The target is the heme-degrading monooxygenase HmoA from Actinomycetes: MTVFVTVAAKVKPGSGPGFEEAFAKVSATVKGTPGHVSDRLLRDGSDADRFVLLGTWESEEKFRAWEDAPVHREMTVPFREFWAGPVERTIYHLAVDGADAPGAGR

The starting binder is a nanobody: QVQLVESGGGLVRTGGSLRLSCAASGSISGGSATKWYRQAPGLQREWIATILRSGKTEYASSVEGRFTGSRENEETVYLYLNNLEPEDTAVYYCEVWLKWEDESYWGQGTQVTVSS

Here is the predicted structure of the unmutated complex.
């Protein structure tokens, strides 16, 4: 079952553009990982130093297999210099797809 | 930054029980694991339990069946020590490993003393 994974963090003041470049490097290396569907980097509209990495995976099992593998540490090295606080990772399961709800009837 | 505080140690008789806690101040979240270690005088620190954020647990053979780990919430993990023996006397430490930061935090340790 498809999952959406968020990784939310504040980066060092003024380092947003550098962090965006780091995301591009990590994203390129994560492509092709079993179960990886897509990822996006979101910048907070009110805080230029706050970001959310948004990943889509085929299943929680596939995401956790990658996250728990030694290769994860190596793939995510480009992020490490940018963190300015705790990194919060959350796994979301699709509860309702809005595209399916109105067309399904009532 | 994350700060960890272990608590719940003390003096108990053989066969007794204690509940240790590892409480984090500050935000920790997903991907983290909490591990318990102990160090008896003159010995190396020994891993004894791992409690994943999912709640999955693993134990060293020396404590399996007697010790039980559980996660109360994102910040607090318990280790229940049952049927304690004098050989369980040690300082007990928790470690929280933050995957995305690739950083470990350790508590100060809590003393457990089991008298015969």
């Amino acid at each position: 079952m498809t999952v959406f994974v968020t990784v939310a963090a504040k980066v060092k003041p003024g380092s947003g553009p550098g962090f965006e470049e780091a995301f591009a490097k990590v994203s390129a290396t994560v492509k092709g990982t079993p179960g990886h569907v897509s990822d996006r980097l979101l910048r907070d509209g009110s805080d230029a130093d706050r970001f959310v990495l948004l990943g889509t995976w085929e299943s929680e099992e596939k995401f956790r297999a990658w996250e728990d593998a030694p290769v994860h540490r190596e793939m995510t090295v480009p992020f490490r210099e940018f963190w300015a606080g705790p990194v919060e990772r959350t796994i979301y399961h699709l509860a309702v797809d809005g595209a399916d709800a109105p067309g399904a009837g009532r | 930054q994350v700060q960890l505080v272990e608590s719940g140690g003390g003096l108990v008789r053989t066969g007794g029980s204690l509940r240790l806690s590892c409480a984090a101040s500050g935000s920790i979240s997903g991907g983290s694991a909490t591990k318990w270690y102990r160090q008896a005088p003159g010995l190396q620190r020994e891993w004894i339990a791992t409690i994943l954020r999912s709640g999955k647990t693993e134990y060293a053979s020396s404590v399996e069946g007697r010790f039980t780990g559980s996660r109360e919430n994102e910040e607090t993990v318990y280790l229940y020590l049952n049927n304690l023996e004098p050989e369980d006397t040690a300082v007990y430490y928790c470690e929280v490993w933050l995957k995305w930061e690739d950083e470990s935090y350790w508590g100060q340790g809590t003393q457990v003393t089991v008298s015969s």

Residues are numbered sequentially along each chain, not by an antibody scheme. Every structure and outcome here is an in silico prediction, not a measurement.

The site on HmoA spans a helical stretch, from R64 to R80, and neighbouring strands and loops. Target V7, W66, H72, T76, F79 and V87 form a largely nonpolar pocket, bordered by basic R64, R73, R80 and R89 and acidic E67, D68 and E88. Mutations are always in the binder, and each variant is compared with the working design, the best so far.

The first variant is S29A+G30Q+E101M+D102P. In CDR1, S29 and G30 hydrogen-bond to the backbone of target V87 and R89, respectively. In CDR3, E101 bonds to target V87, and D102 salt-bridges target R73 and R80. The variant underperforms the starting design in silico. It has no reliable binding pose, and no single mutation can be blamed.

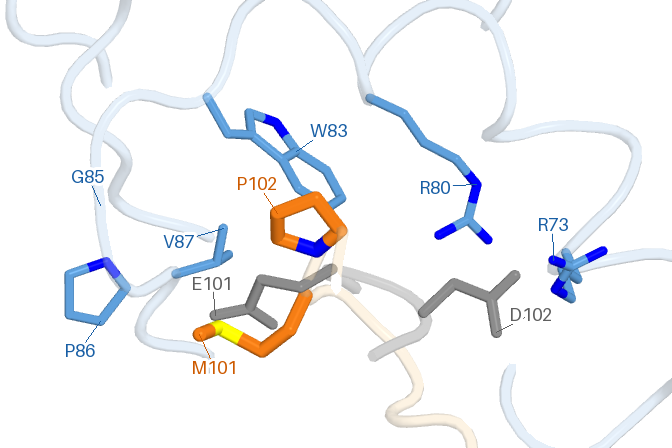
E101M and D102P near target R73, R80 and V87, with old side chains gray, new ones orange and target residues blue. Each close-up shows one of several predicted models, with close polar atoms joined by dashes; the text counts only contacts that most of the models share.

E101P alone replaces the glutamate that rests against target V87 and bonds to its backbone. It underperforms in silico, with an uncertain pose. Proline cannot supply that side-chain bond and may also distort the loop.

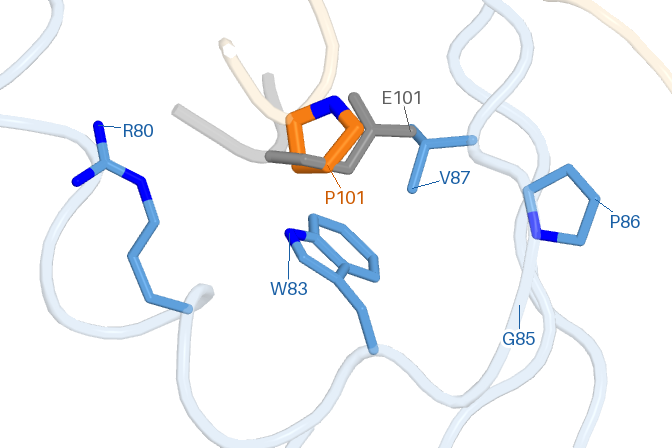
E101P beside target W83, P86 and V87.

W100A trims the CDR3 tryptophan that fills the pocket and hydrogen-bonds to target E67. In silico, the variant underperforms and cannot be placed with confidence. A methyl group probably leaves most of the pocket empty.

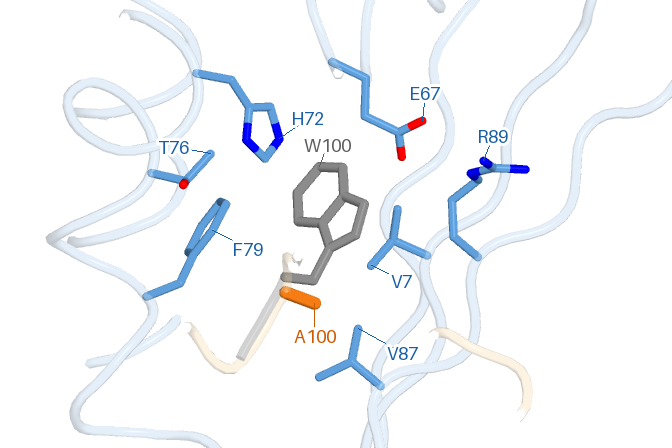
W100A overlaid on the earlier pose, among target V7, H72, F79 and V87.

S29D+G30K+K99R+D102T changes two CDR1 contacts with the target backbone, the aspartate paired with target R73 and R80, and K99, which lies against target E67 and salt-bridges D68. This combination underperforms in silico. Without a dependable pose, contacts cannot explain why.

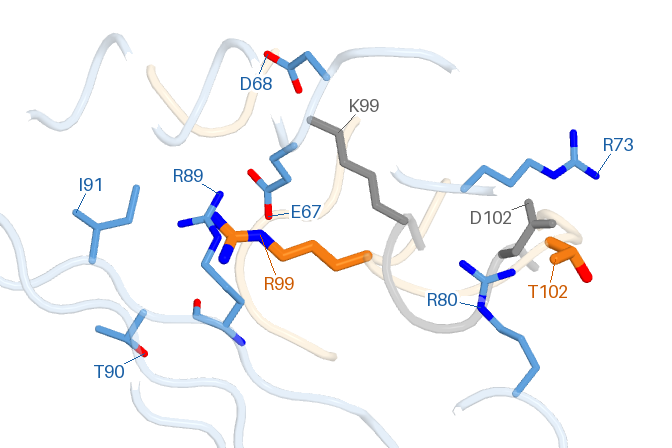
K99R and D102T overlaid on the earlier pose, near target E67, D68, R73 and R80.

S27F+G30N+G31R+D102P again alters binder G30 and D102, along with S27, which touches target P86 and bonds to E88, and G31, which only grazes target E67 and R89. It underperforms in silico, and its placement is unresolved. Losing two glycines may restrict CDR1, though that effect is not isolated.

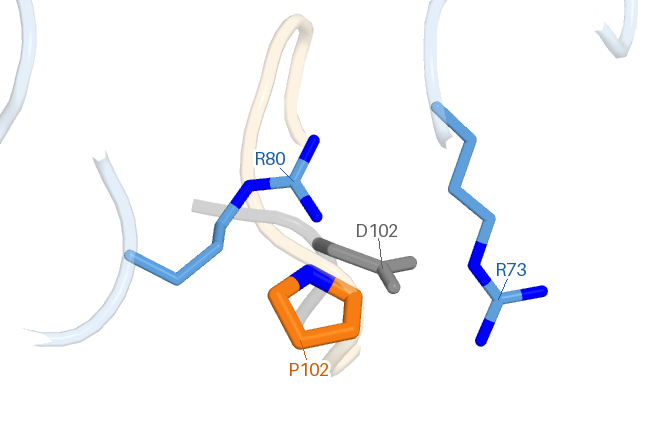
D102P overlaid on the earlier pose, beside target R73 and R80.

S32A+A33S+K99H+D102H changes two CDR1 residues that make no lasting contact and the two CDR3 residues that salt-bridge target D68, R73 and R80. It outperforms the starting design in silico by a wide margin and becomes the working design. H99 hydrogen-bonds to target D68 and the backbone of E67. H102 lies against target R73, T76 and V77 and bonds to T76, while positions 32 and 33 stay out of contact. Binder L52 now meets target D68, although S27 leaves target P86 and W100 loses a backbone bond to target R80. Polar rings may fit these helical surfaces better than the charged side chains did, but the credit belongs to the four mutations as a set.

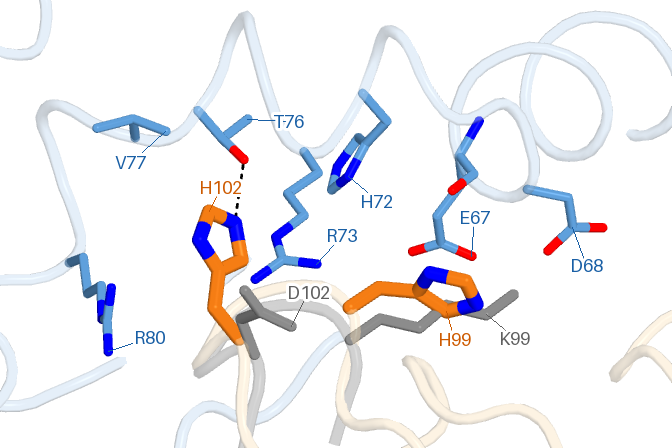
K99H and D102H with target E67, D68, R73, T76 and V77.

H102R exchanges the ring lying on target R73, T76 and V77 for a long cation. The variant strongly underperforms in silico. R102 sits against target R80 and near K12, and two CDR1 bonds to the target backbone disappear. Repulsion among positive charges may shift the binder.

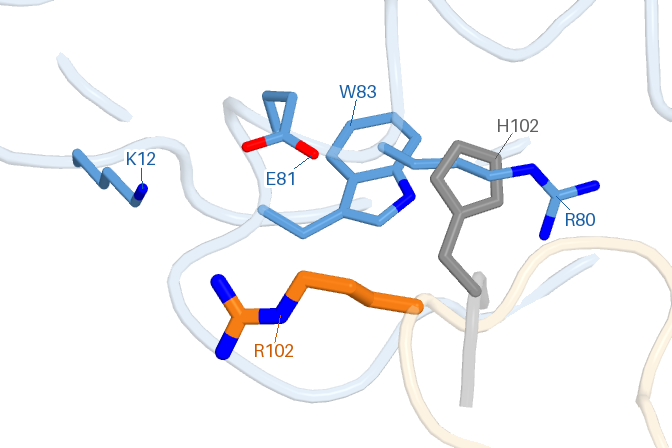
H102R near target K12, R80 and W83, with the old binder overlaid on the new pose.

W100R puts arginine in place of the tryptophan in the pocket. It underperforms heavily in silico, leaving no trustworthy pose. Burying a charge among nonpolar residues is probably costly, and arginine lacks the broad indole ring.

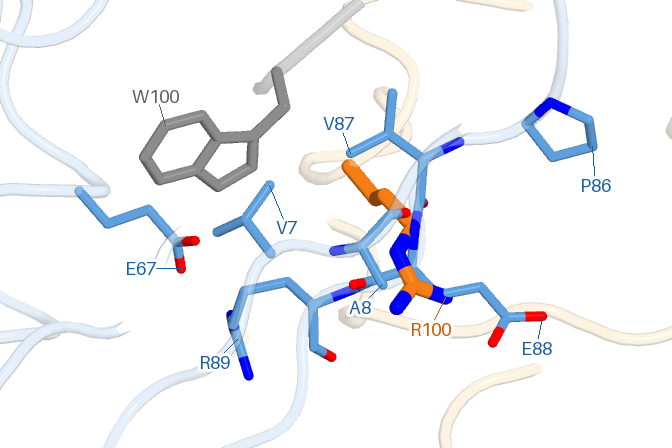
W100R overlaid on the earlier pose, near target V7, E67, V87 and R89.

E101L substitutes a hydrophobic side chain for the glutamate bonded to target V87. This variant underperforms in silico. Leucine touches target W83 and V87, but the hydrogen bond is gone, as is the one from binder G30 to target R89. The added packing apparently does not repay those losses.

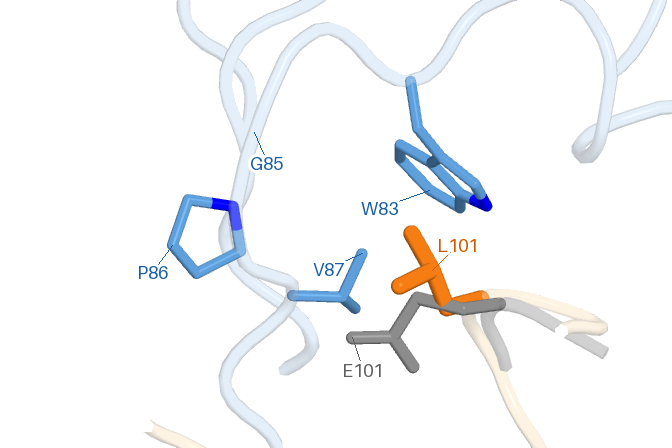
E101L beside target W83 and V87.

E101D shortens the same V87-binding side chain by one carbon while keeping its charge. In silico it underperforms by a large margin, with no settled pose. Taken with proline and leucine, this suggests that the position needs both glutamate's reach and its polar tip.

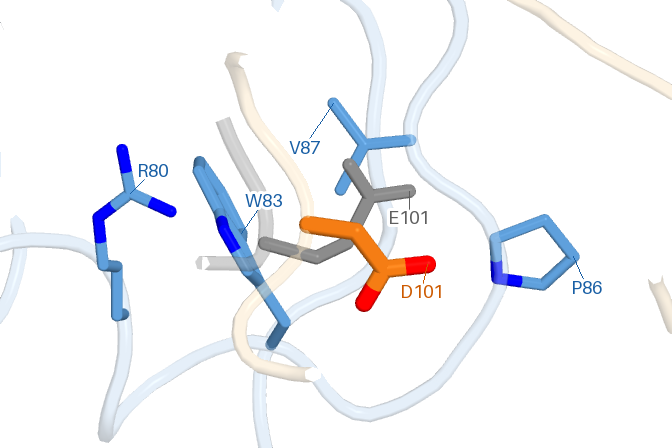
E101D near target R80, W83 and V87.

R53D reverses the charge of a CDR2 arginine that sits close to target R64 and R89. It greatly outperforms the working design in silico and is carried forward. D53 salt-bridges both arginines, and binder S54 gains a hydrogen bond to target D68. The backbone bond to target R89 passes from binder G30 to S29. Turning repulsion into attraction is the likely reason for the gain, and it seems to outweigh the closeness of acidic target E67 and D68.

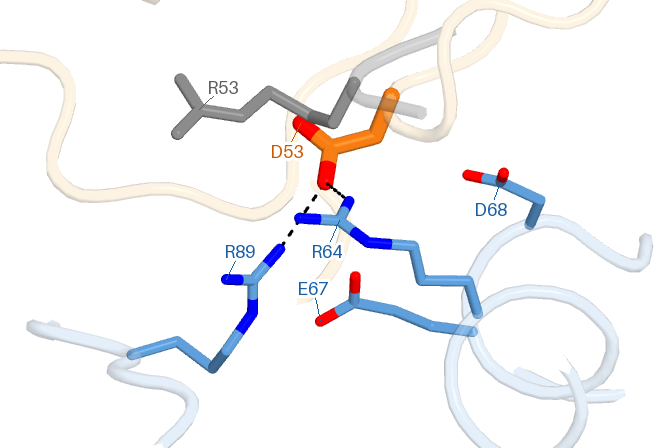
R53D among target R64, E67, D68 and R89.

W97D places an acid where a CDR3 tryptophan lies against target R73. The variant underperforms markedly in silico. D97 does form a salt bridge with that arginine, but binder H102 loses contact with it, and the bonds from S29 to target R89 and from S54 to target D68 are lost. The broad ring may support the surrounding interface in a way that one charge pair cannot.

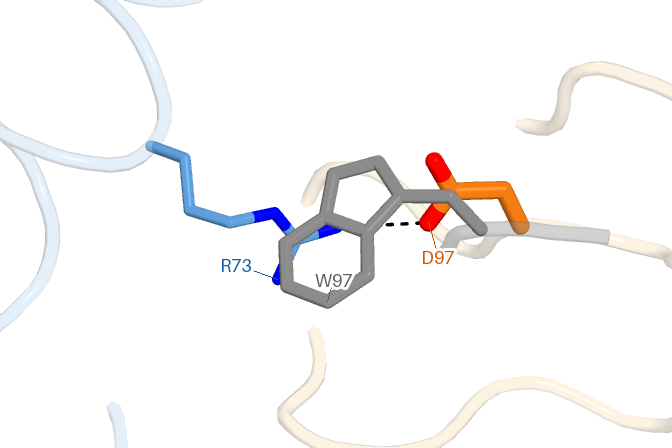
W97D beside target R73.

H102N replaces the histidine that now touches target R73, T76, V77 and R80. It sharply underperforms in silico, and no clear pose emerges. Asparagine can also hydrogen-bond, so the ring's size and shape probably matter here.

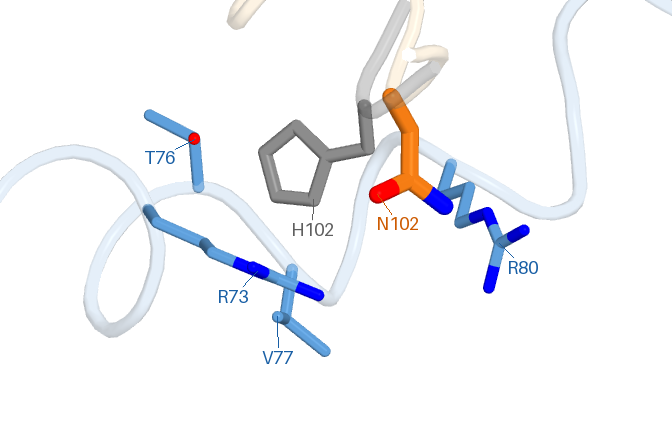
H102N overlaid on the earlier pose, with target R73, T76, V77 and R80.

D53H+S54Y+H99R+W100N changes the aspartate paired with target R64 and R89, the serine bonded to target D68, the histidine on target E67 and the pocket tryptophan. The combination severely underperforms in silico and has no reliable placement. Losing D53 or W100 could plausibly account for this, but their effects cannot be separated.

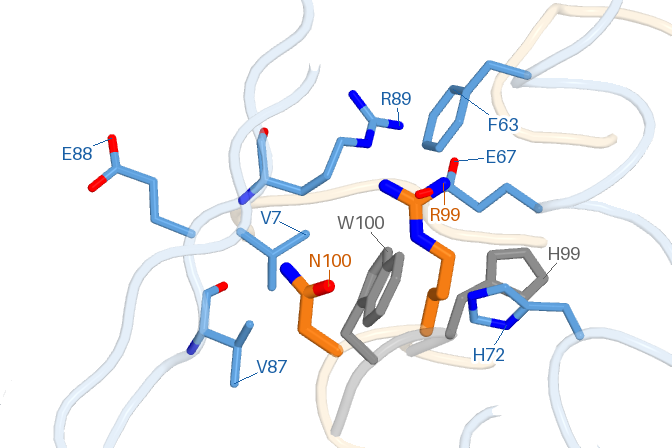
W100N and H99R overlaid on the earlier pose, near target V7, E67, H72 and V87.

H99Y enlarges the ring that rests on target E67 and bonds to its backbone. The variant outperforms the working design in silico and replaces it. Y99 lies across target E67 and D68 and hydrogen-bonds to D68, while binder G30 gains a backbone bond with target V87. Tyrosine probably covers more of this surface while still offering a polar group.

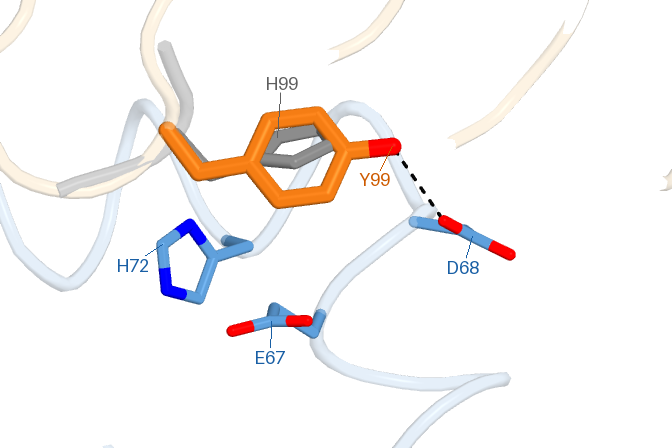
H99Y with target E67, D68 and H72.

S29N+S54N+Y99N+H102R alters all three binder loops: S29 contacts target V87 to R89, S54 and Y99 bond to target D68, and H102 bonds to target T76. In silico, it underperforms by far, with its pose undetermined. H102R was harmful alone and may contribute again.

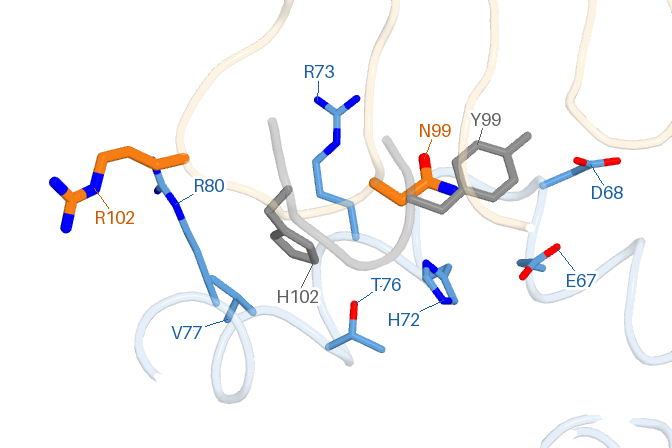
H102R and Y99N overlaid on the earlier pose, near target E67, D68, T76 and R80.

G30P replaces the glycine whose backbone bonds to that of target V87. It substantially underperforms in silico and cannot be positioned reliably. Proline has no backbone NH and allows few conformations, either of which could disrupt the pairing.

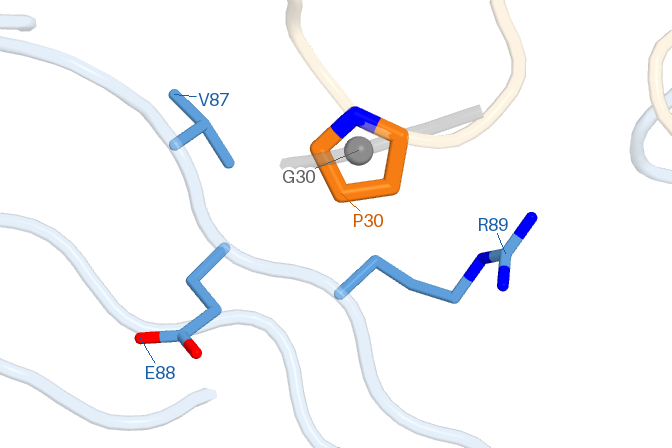
G30P overlaid on the earlier pose, beside target V87, E88 and R89.

G30V gives that same V87-paired position a branched side chain. This variant also underperforms greatly in silico, without a credible pose. Valine keeps the backbone NH, so the two results together suggest a need for glycine's small size or flexibility.

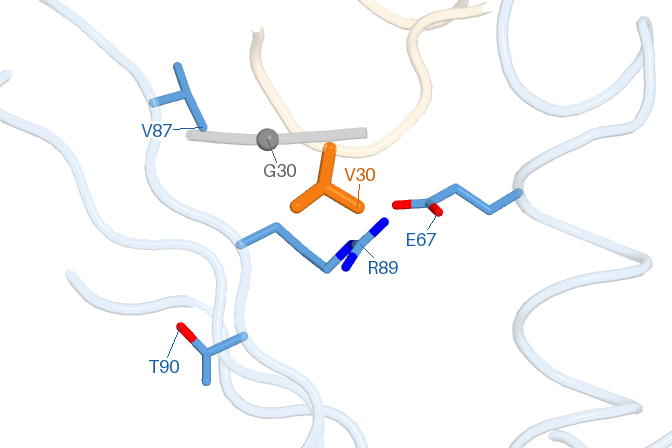
G30V overlaid on the earlier pose, near target E67, V87 and R89.

The best design overall carries S32A+A33S+R53D+K99Y+D102H. It far outperforms the start in silico, and its interface is predicted with confidence: QVQLVESGGGLVRTGGSLRLSCAASGSISGGASTKWYRQAPGLQREWIATILDSGKTEYASSVEGRFTGSRENEETVYLYLNNLEPEDTAVYYCEVWLYWEHESYWGQGTQVTVSS

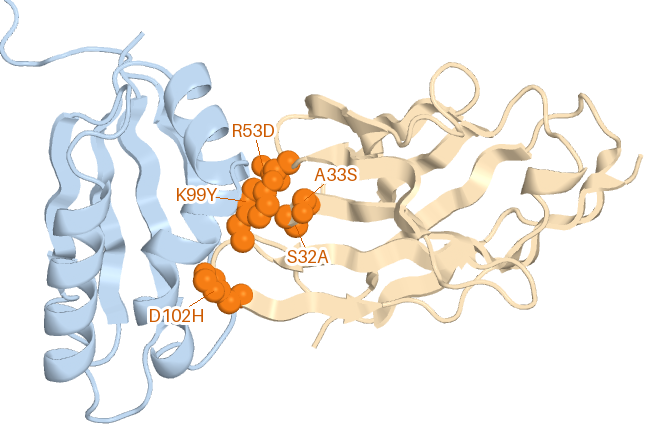
The final complex, with the target pale blue, the binder pale orange and side chains changed from the start as orange spheres.

The predictions favor a binder built around tryptophan at 100, filling the target's nonpolar pocket. Around it they prefer rings: tryptophan at 97 against target R73, tyrosine at 99 across target E67 and D68, and histidine at 102 by target T76 and V77. Binder position 53 does well with an acid facing target R64 and R89, with S54 bonding to target D68. Glutamate at 101 reaches the backbone of target V87, while serine at 29 and glycine at 30 pair with the same stretch of the target.

The predictions disfavor arginine at 53, 100 or 102, a small residue at 100, a shorter or nonpolar one at 101, and bulk or rigidity at 30. They also argue against trading the rings at 97 and 102 for small polar groups, even when a salt bridge results.